Substitutions in a minibinder against a bacterial ASCH domain

The target is a bacterial ASCH domain-containing protein, and the binder is a helical minibinder of 63 residues.

Target sequence: MWKAISLKQPWADLVCEGKKTVETRKWKTNYRGNLIICSSKKPNIYPNGYALCMVELYDIKPMKMIDEKDACIKLYPGAYSWFLRNLRKIDPPIPIKESLGIFELEIPILLG

Starting binder sequence: NNLTEAERRQRLYDQITELMNELSAAGFSVQEAIERIREALEAAYGVSDEEFESILEDVDDRH

Here is the predicted structure of the unmutated complex.
Amino acid sequence: MWKAISLKQPWADLVCEGKKTVETRKWKTNYRGNLIICSSKKPNIYPNGYALCMVELYDIKPMKMIDEKDACIKLYPGAYSWFLRNLRKIDPPIPIKESLGIFELEIPILLG
Amino acid sequence: NNLTEAERRQRLYDQITELMNELSAAGFSVQEAIERIREALEAAYGVSDEEFESILEDVDDRH
Repeated sequence: MWKAISLKQPWADLVCEGKKTVETRKWKTNYRGNLIICSSKKPNIYPNGYALCMVELYDIKPMKMIDEKDACIKLYPGAYSWFLRNLRKIDPPIPIKESLGIFELEIPILLG
Repeated sequence: NNLTEAERRQRLYDQITELMNELSAAGFSVQEAIERIREALEAAYGVSDEEFESILEDVDDRH
């Protein structure tokens, strides 16, 4: 069992390419640890609906303007920065059924 | 005058977002929080499951 979140493309690719090291949400969680990054089914931009990589969520703080570059998005009211590290790609991508929030996936991850 | 669909949606979005953070602070998991919010909004405003899930998708705000 792995905890996972879903991102819309192109942001999912940006995380899994190492270009986006900050995810942003208006909500936060006490969870810290490994997090599978999945691409949302919508928009219909390939690869969509797949587990693409794994990162470690190690901190969440109110977003600041200095986070914009790493988040690949401009600061918006109420945003939290979710700080990610330890990127590992899942190759080939694994089809999944996404859920909302932080959800659990049962997938074979051999890179450990 | 009447709230537009977009204005009603934004109000629900803000309420769901605020409640997610409040329930997180109270120690609920993300999924426990979602379930409680679904029930509260249905009871308070008659929000259907379909409408709730549509708005929650935006609150998830996957970027």

The site on the target includes the strand and loop from Glu23 to Asn30, the loop from Glu98 to Ile102, and the stretch from Ser6 to Lys8. All structures and binding effects described here are computed, and none is measured. Each design is made from, and compared with, the best so far, called the template. The first template is the starting binder, which has no reliable modelled position on the target.

1. Should D58N be made, recognition of the target is predicted to deteriorate. The substitution removes a negative charge from helix 3 while keeping the side chain's shape. Neither version docks reliably, so contacts cannot explain the loss.

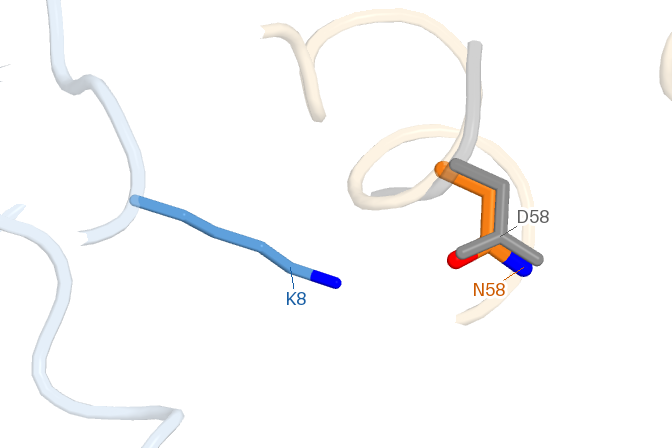
D58N, with the old side chain in gray, the new one in orange and target Lys8 in blue. Only one of the repeated predictions is pictured each time, with dashes for its possible hydrogen bonds; the description keeps to bonds found in a majority of the models.

2. As a result of V30L, predicted affinity decreases. Leucine lengthens a hydrophobic side chain on helix 2, but the binder's placement remains too uncertain to say what it meets.

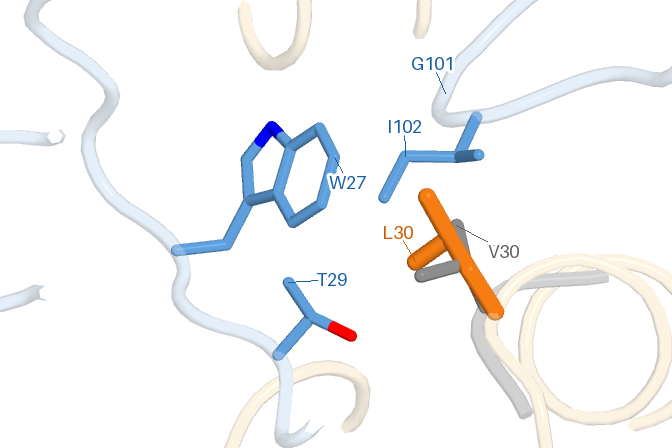
V30L with target Trp27, Thr29, Gly101 and Ile102.

3. The D60R variant is expected to bind worse. It reverses a charge on helix 3, exchanging a short acid for a long base, and no dependable binding geometry emerges.

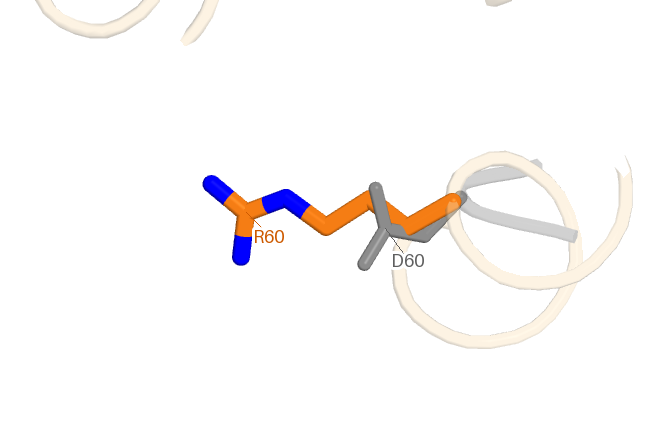
D60R, with the old binder laid onto the new pose and no target residue close enough to draw.

4. Should T17W/V59Y/D60V be made, modelled recognition deteriorates. Helices 1 and 3 each gain an aromatic ring, and helix 3 loses an acid. The complex stays unresolved, and no single substitution can be blamed.

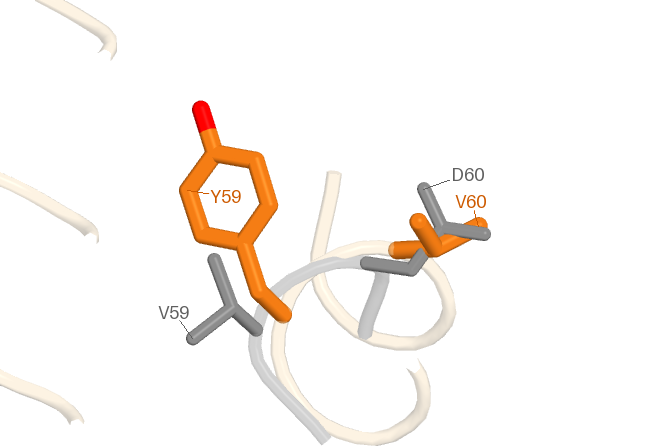
V59Y/D60V, with the old binder overlaid on the new pose and no target residue within drawing range.

5. As a result of S24Q, computed affinity falls. A small hydroxyl side chain on helix 1 becomes a longer amide, with no trustworthy contacts to interpret.

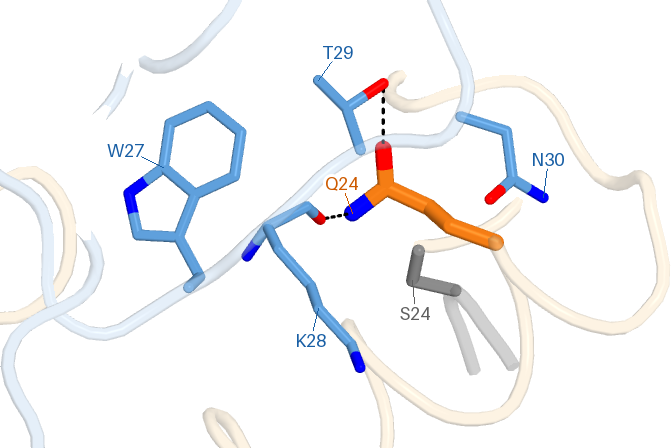
S24Q with target Trp27, Lys28, Thr29 and Asn30.

6. For the Y13D variant, predicted binding is worse. Helix 1 trades an aromatic ring for a negative charge. Docking is still uncertain, which leaves the cause open.

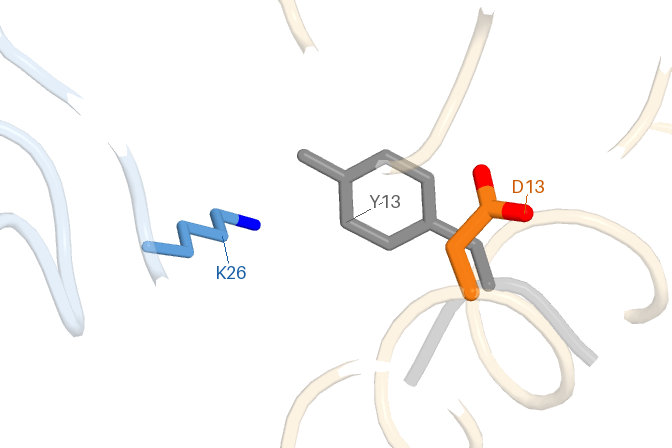
Y13D with target Lys26.

7. Should E57M be made, recognition is expected to continue essentially unaltered. The new methionine on helix 3 rests against target Leu100. This hydrophobic pairing brings no clear advantage, so the starting binder remains the template.

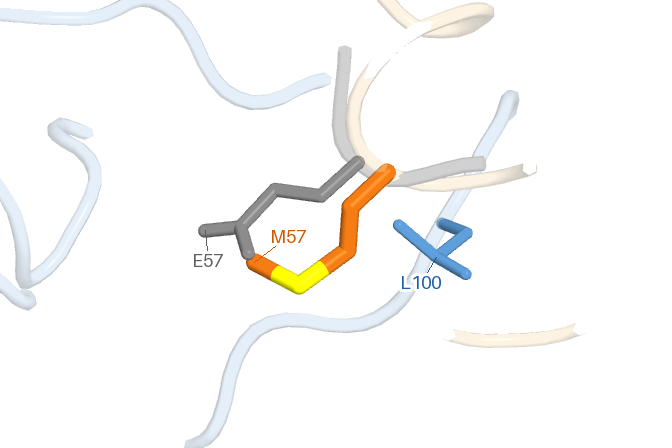
E57M with target Leu100.

8. As a result of Q31I, predicted affinity decreases. Isoleucine takes away the side chain's ability to hydrogen bond at this helix 2 position. That may matter, although neither model is settled enough to show it.

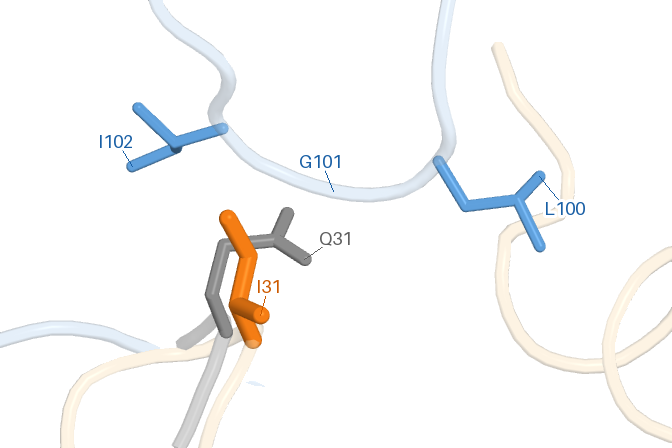
Q31I with target Leu100, Gly101 and Ile102.

9. The A25D variant is predicted to bind better. Where the template had no reliable placement, Asp25 on helix 1 now forms a salt bridge with target Lys28. Alanine's methyl group cannot offer this charge pairing, which plausibly helps position the helix. This design becomes the template.

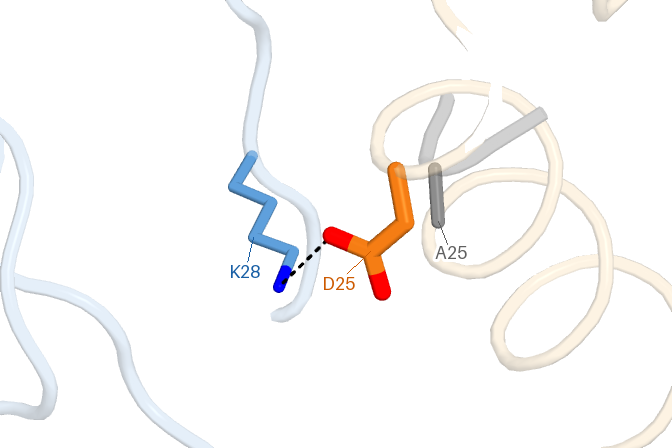
A25D with target Lys28.

10. Should S24R be made, computed recognition deteriorates sharply. Binder Ser24 lies against target Lys28 and hydrogen bonds through its backbone to target Asn30. With arginine, the binder no longer docks reliably. Since glutamine also fared worse, the position probably has little room, and a positive charge beside Lys28 may add repulsion.

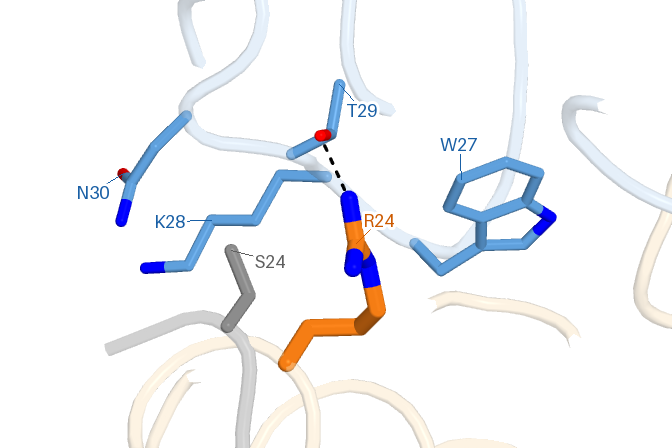
S24R with target Trp27, Lys28, Thr29 and Asn30.

11. As a result of V30A, modelled affinity decreases. Val30 on helix 2 sits against target Trp27, Thr29, Gly101 and Ile102, whereas alanine reaches only Trp27 and Ile102. The smaller side chain probably leaves this largely nonpolar patch underfilled.

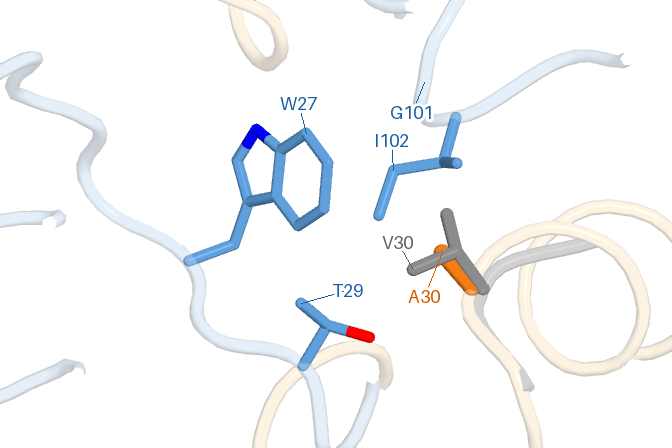
V30A with target Trp27, Thr29, Gly101 and Ile102.

12. For the Y13Q variant, predicted binding is about the same. Binder Tyr13 only grazes target Lys26, and glutamine makes no lasting contact. Elsewhere, binder Val59 loses its backbone hydrogen bond to target Trp27. The ring seems dispensable here, although aspartate was unfavorable in the starting binder. The template keeps tyrosine.

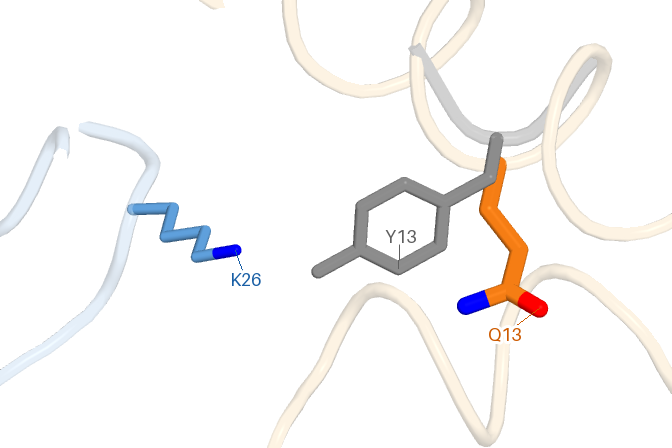
Y13Q with target Lys26.

13. Should E53D be made, expected recognition stays much as it is. Either acid on helix 3 merely brushes target Leu100, so shortening the side chain changes little at the interface. The substitution is not carried forward.

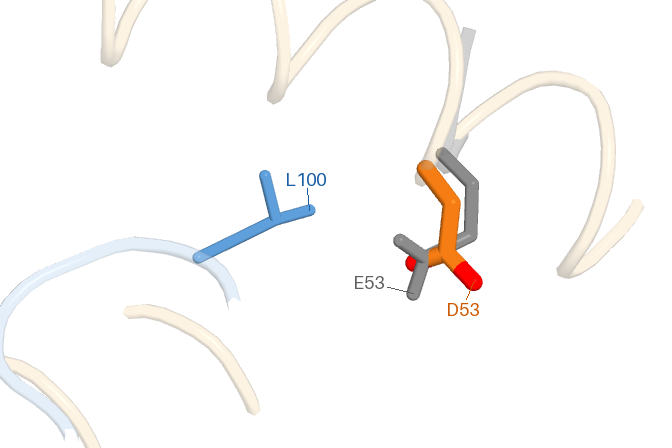
E53D with target Leu100.

14. As a result of T17V, predicted affinity increases. Both side chains lie against target Lys26 from helix 1. Valine keeps threonine's branched shape but replaces its hydroxyl with a methyl group, which may better suit the hydrocarbon stem of lysine. Val17 joins the template.

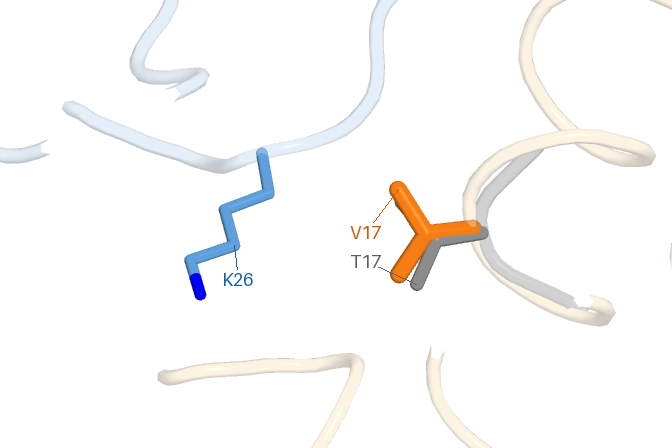
T17V with target Lys26.

15. The M20I variant is computed to bind worse. Both residues contact target Trp27 from helix 1, but binder Val30 loses its contact with target Gly101. Flexible methionine may fit around the indole ring in a way that stiffer, branched isoleucine cannot without disturbing nearby packing.

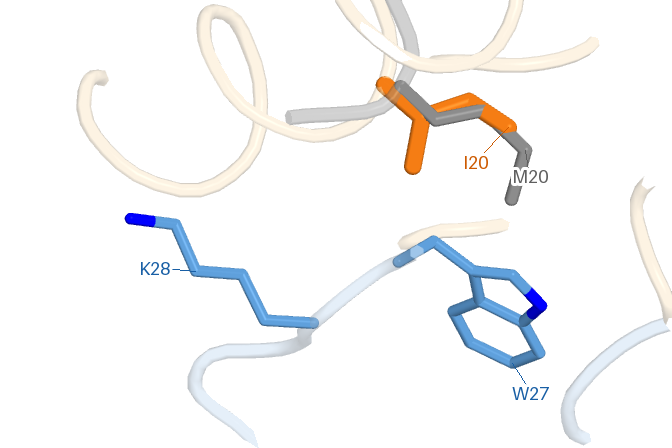
M20I with target Trp27 and Lys28.

16. Should R62A be made, recognition is predicted to improve. Arg62, in the binder's terminal loop, touches target Ser6 and Leu7, shares a backbone hydrogen bond with Lys8 and forms a salt bridge with Glu98. Alanine retains only the Leu7 contact, but the backbone of binder His63 gains hydrogen bonds to target Thr24. Removing bulk may let the tail settle more favorably, outweighing the lost salt bridge. Ala62 enters the template.

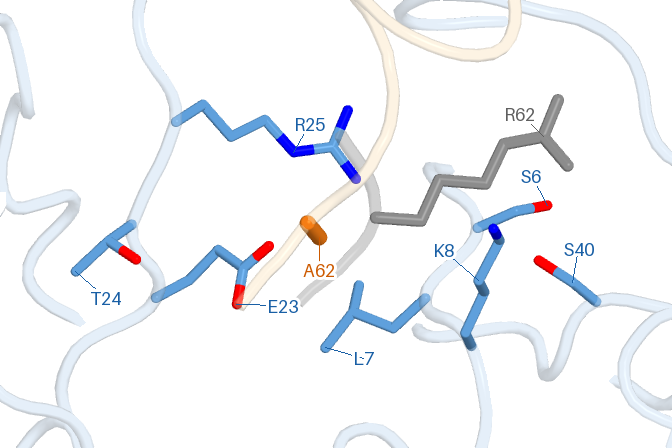
R62A with target Ser6, Leu7, Lys8, Glu23, Thr24, Arg25 and Ser40.

17. As a result of E53Y/D61G/A62R, modelled affinity increases. Binder Tyr53, like the glutamate before it, scarcely meets target Leu100. Gly61 gives up aspartate's salt bridge to target Lys8 and only skims Lys8 and Arg25. The restored Arg62 regains its earlier contacts and adds hydrogen bonds to target Ser40 and the Ser99 backbone. Nearby, binder Asp60 gains a backbone hydrogen bond to target Trp27, and binder His63 exchanges its backbone-to-backbone bond with target Thr24 for a side-chain bond to Thr24 and a backbone bond to Glu23. Binder Val30 loses touch with target Gly101. Glycine's flexibility may help the tail accommodate a long residue at 62, but the individual effects cannot be separated. All three substitutions are carried forward.

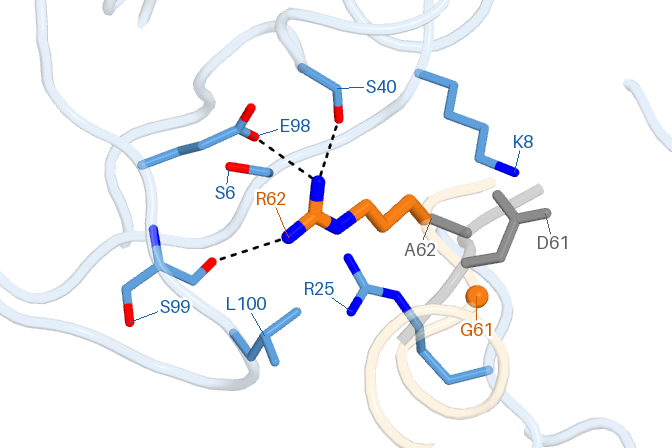
D61G/A62R with target Ser6, Lys8, Arg25, Ser40, Glu98, Ser99 and Leu100.

18. For the R62K variant, predicted binding is better. Lysine preserves the salt bridge to target Glu98, the backbone bond with Lys8 and the packing against Ser6 and Leu7, and it now rests on Lys8 too. The hydrogen bonds to Ser40 and Ser99 disappear, as does the contact of binder Glu57 with target Leu100. A slimmer positive group may fit more easily than arginine's broad guanidinium. Lys62 joins the template.

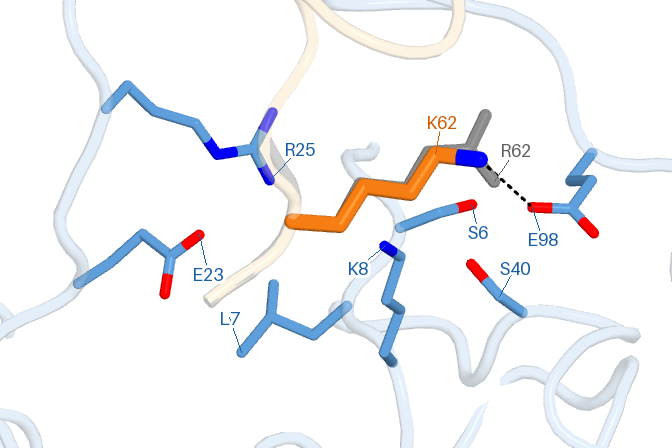
R62K with target Ser6, Leu7, Lys8, Glu23, Arg25, Ser40 and Glu98.

19. Should V30L be made in this template, computed recognition deteriorates greatly. Leucine keeps valine's contacts with target Trp27 and Ile102 and reaches Gly101, while binder Glu57 returns to target Leu100. However, binder Gln31 loses its hydrogen bond to the Leu100 backbone. The extra bulk probably displaces helix 2, which would also fit leucine's poor showing in design 2. Val30 stays.

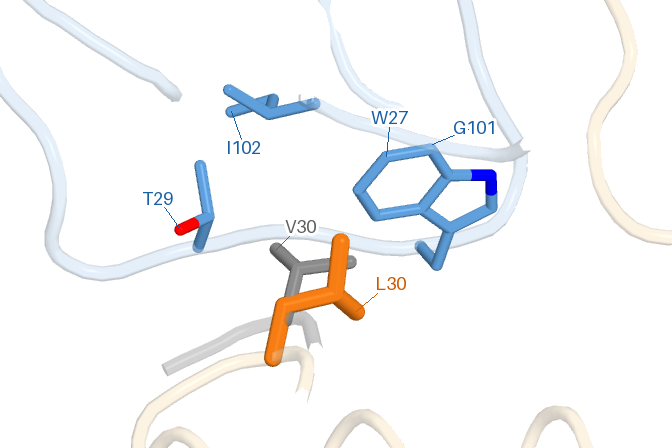
V30L with target Trp27, Gly101, Ile102 and Thr29.

The best overall is design 18, which carries T17V/A25D/E53Y/D61G/R62K. It is predicted to bind far better than the starting binder, and its interface is modelled with confidence.

Final binder sequence: NNLTEAERRQRLYDQIVELMNELSDAGFSVQEAIERIREALEAAYGVSDEEFYSILEDVDGKH

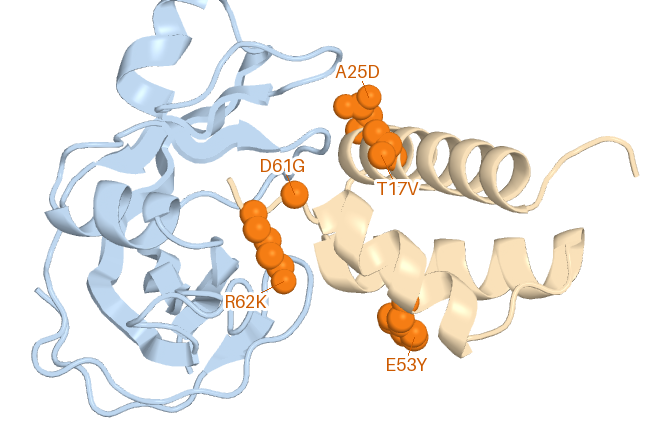
The final complex, with the target in pale blue, the binder in pale orange and side chains that differ from the start as orange spheres.

The predictions favor a binder whose helix 1 follows target Lys26, Trp27 and Lys28. That means a nonpolar valine at 17 against Lys26, a flexible methionine at 20 on Trp27, a small serine at 24 and an acid at 25 paired with Lys28. Binder Asn21, never varied, hydrogen bonds to the backbone of this loop. On helix 2, the models prefer a valine-sized group at 30 against target Trp27 and Ile102, beside a glutamine at 31 that bonds to the backbone of target Leu100 and Ile102.

Near the binder's C-terminus, the favored arrangement has Leu56 on target Leu100, Asp60 in a salt bridge with target Arg25, and His63 against target Trp11, Ile73 and Tyr76. With glycine at 61, lysine is preferred to arginine at 62 as the partner for target Glu98.

The predictions argue against long side chains at 24, either alanine or leucine at 30, and isoleucine at 20. With less structural support, they also disfavor isoleucine at 31, aspartate at 13, asparagine at 58 and arginine at 60. At positions 30 and 62 especially, they appear to reward a comfortable fit over additional contacts.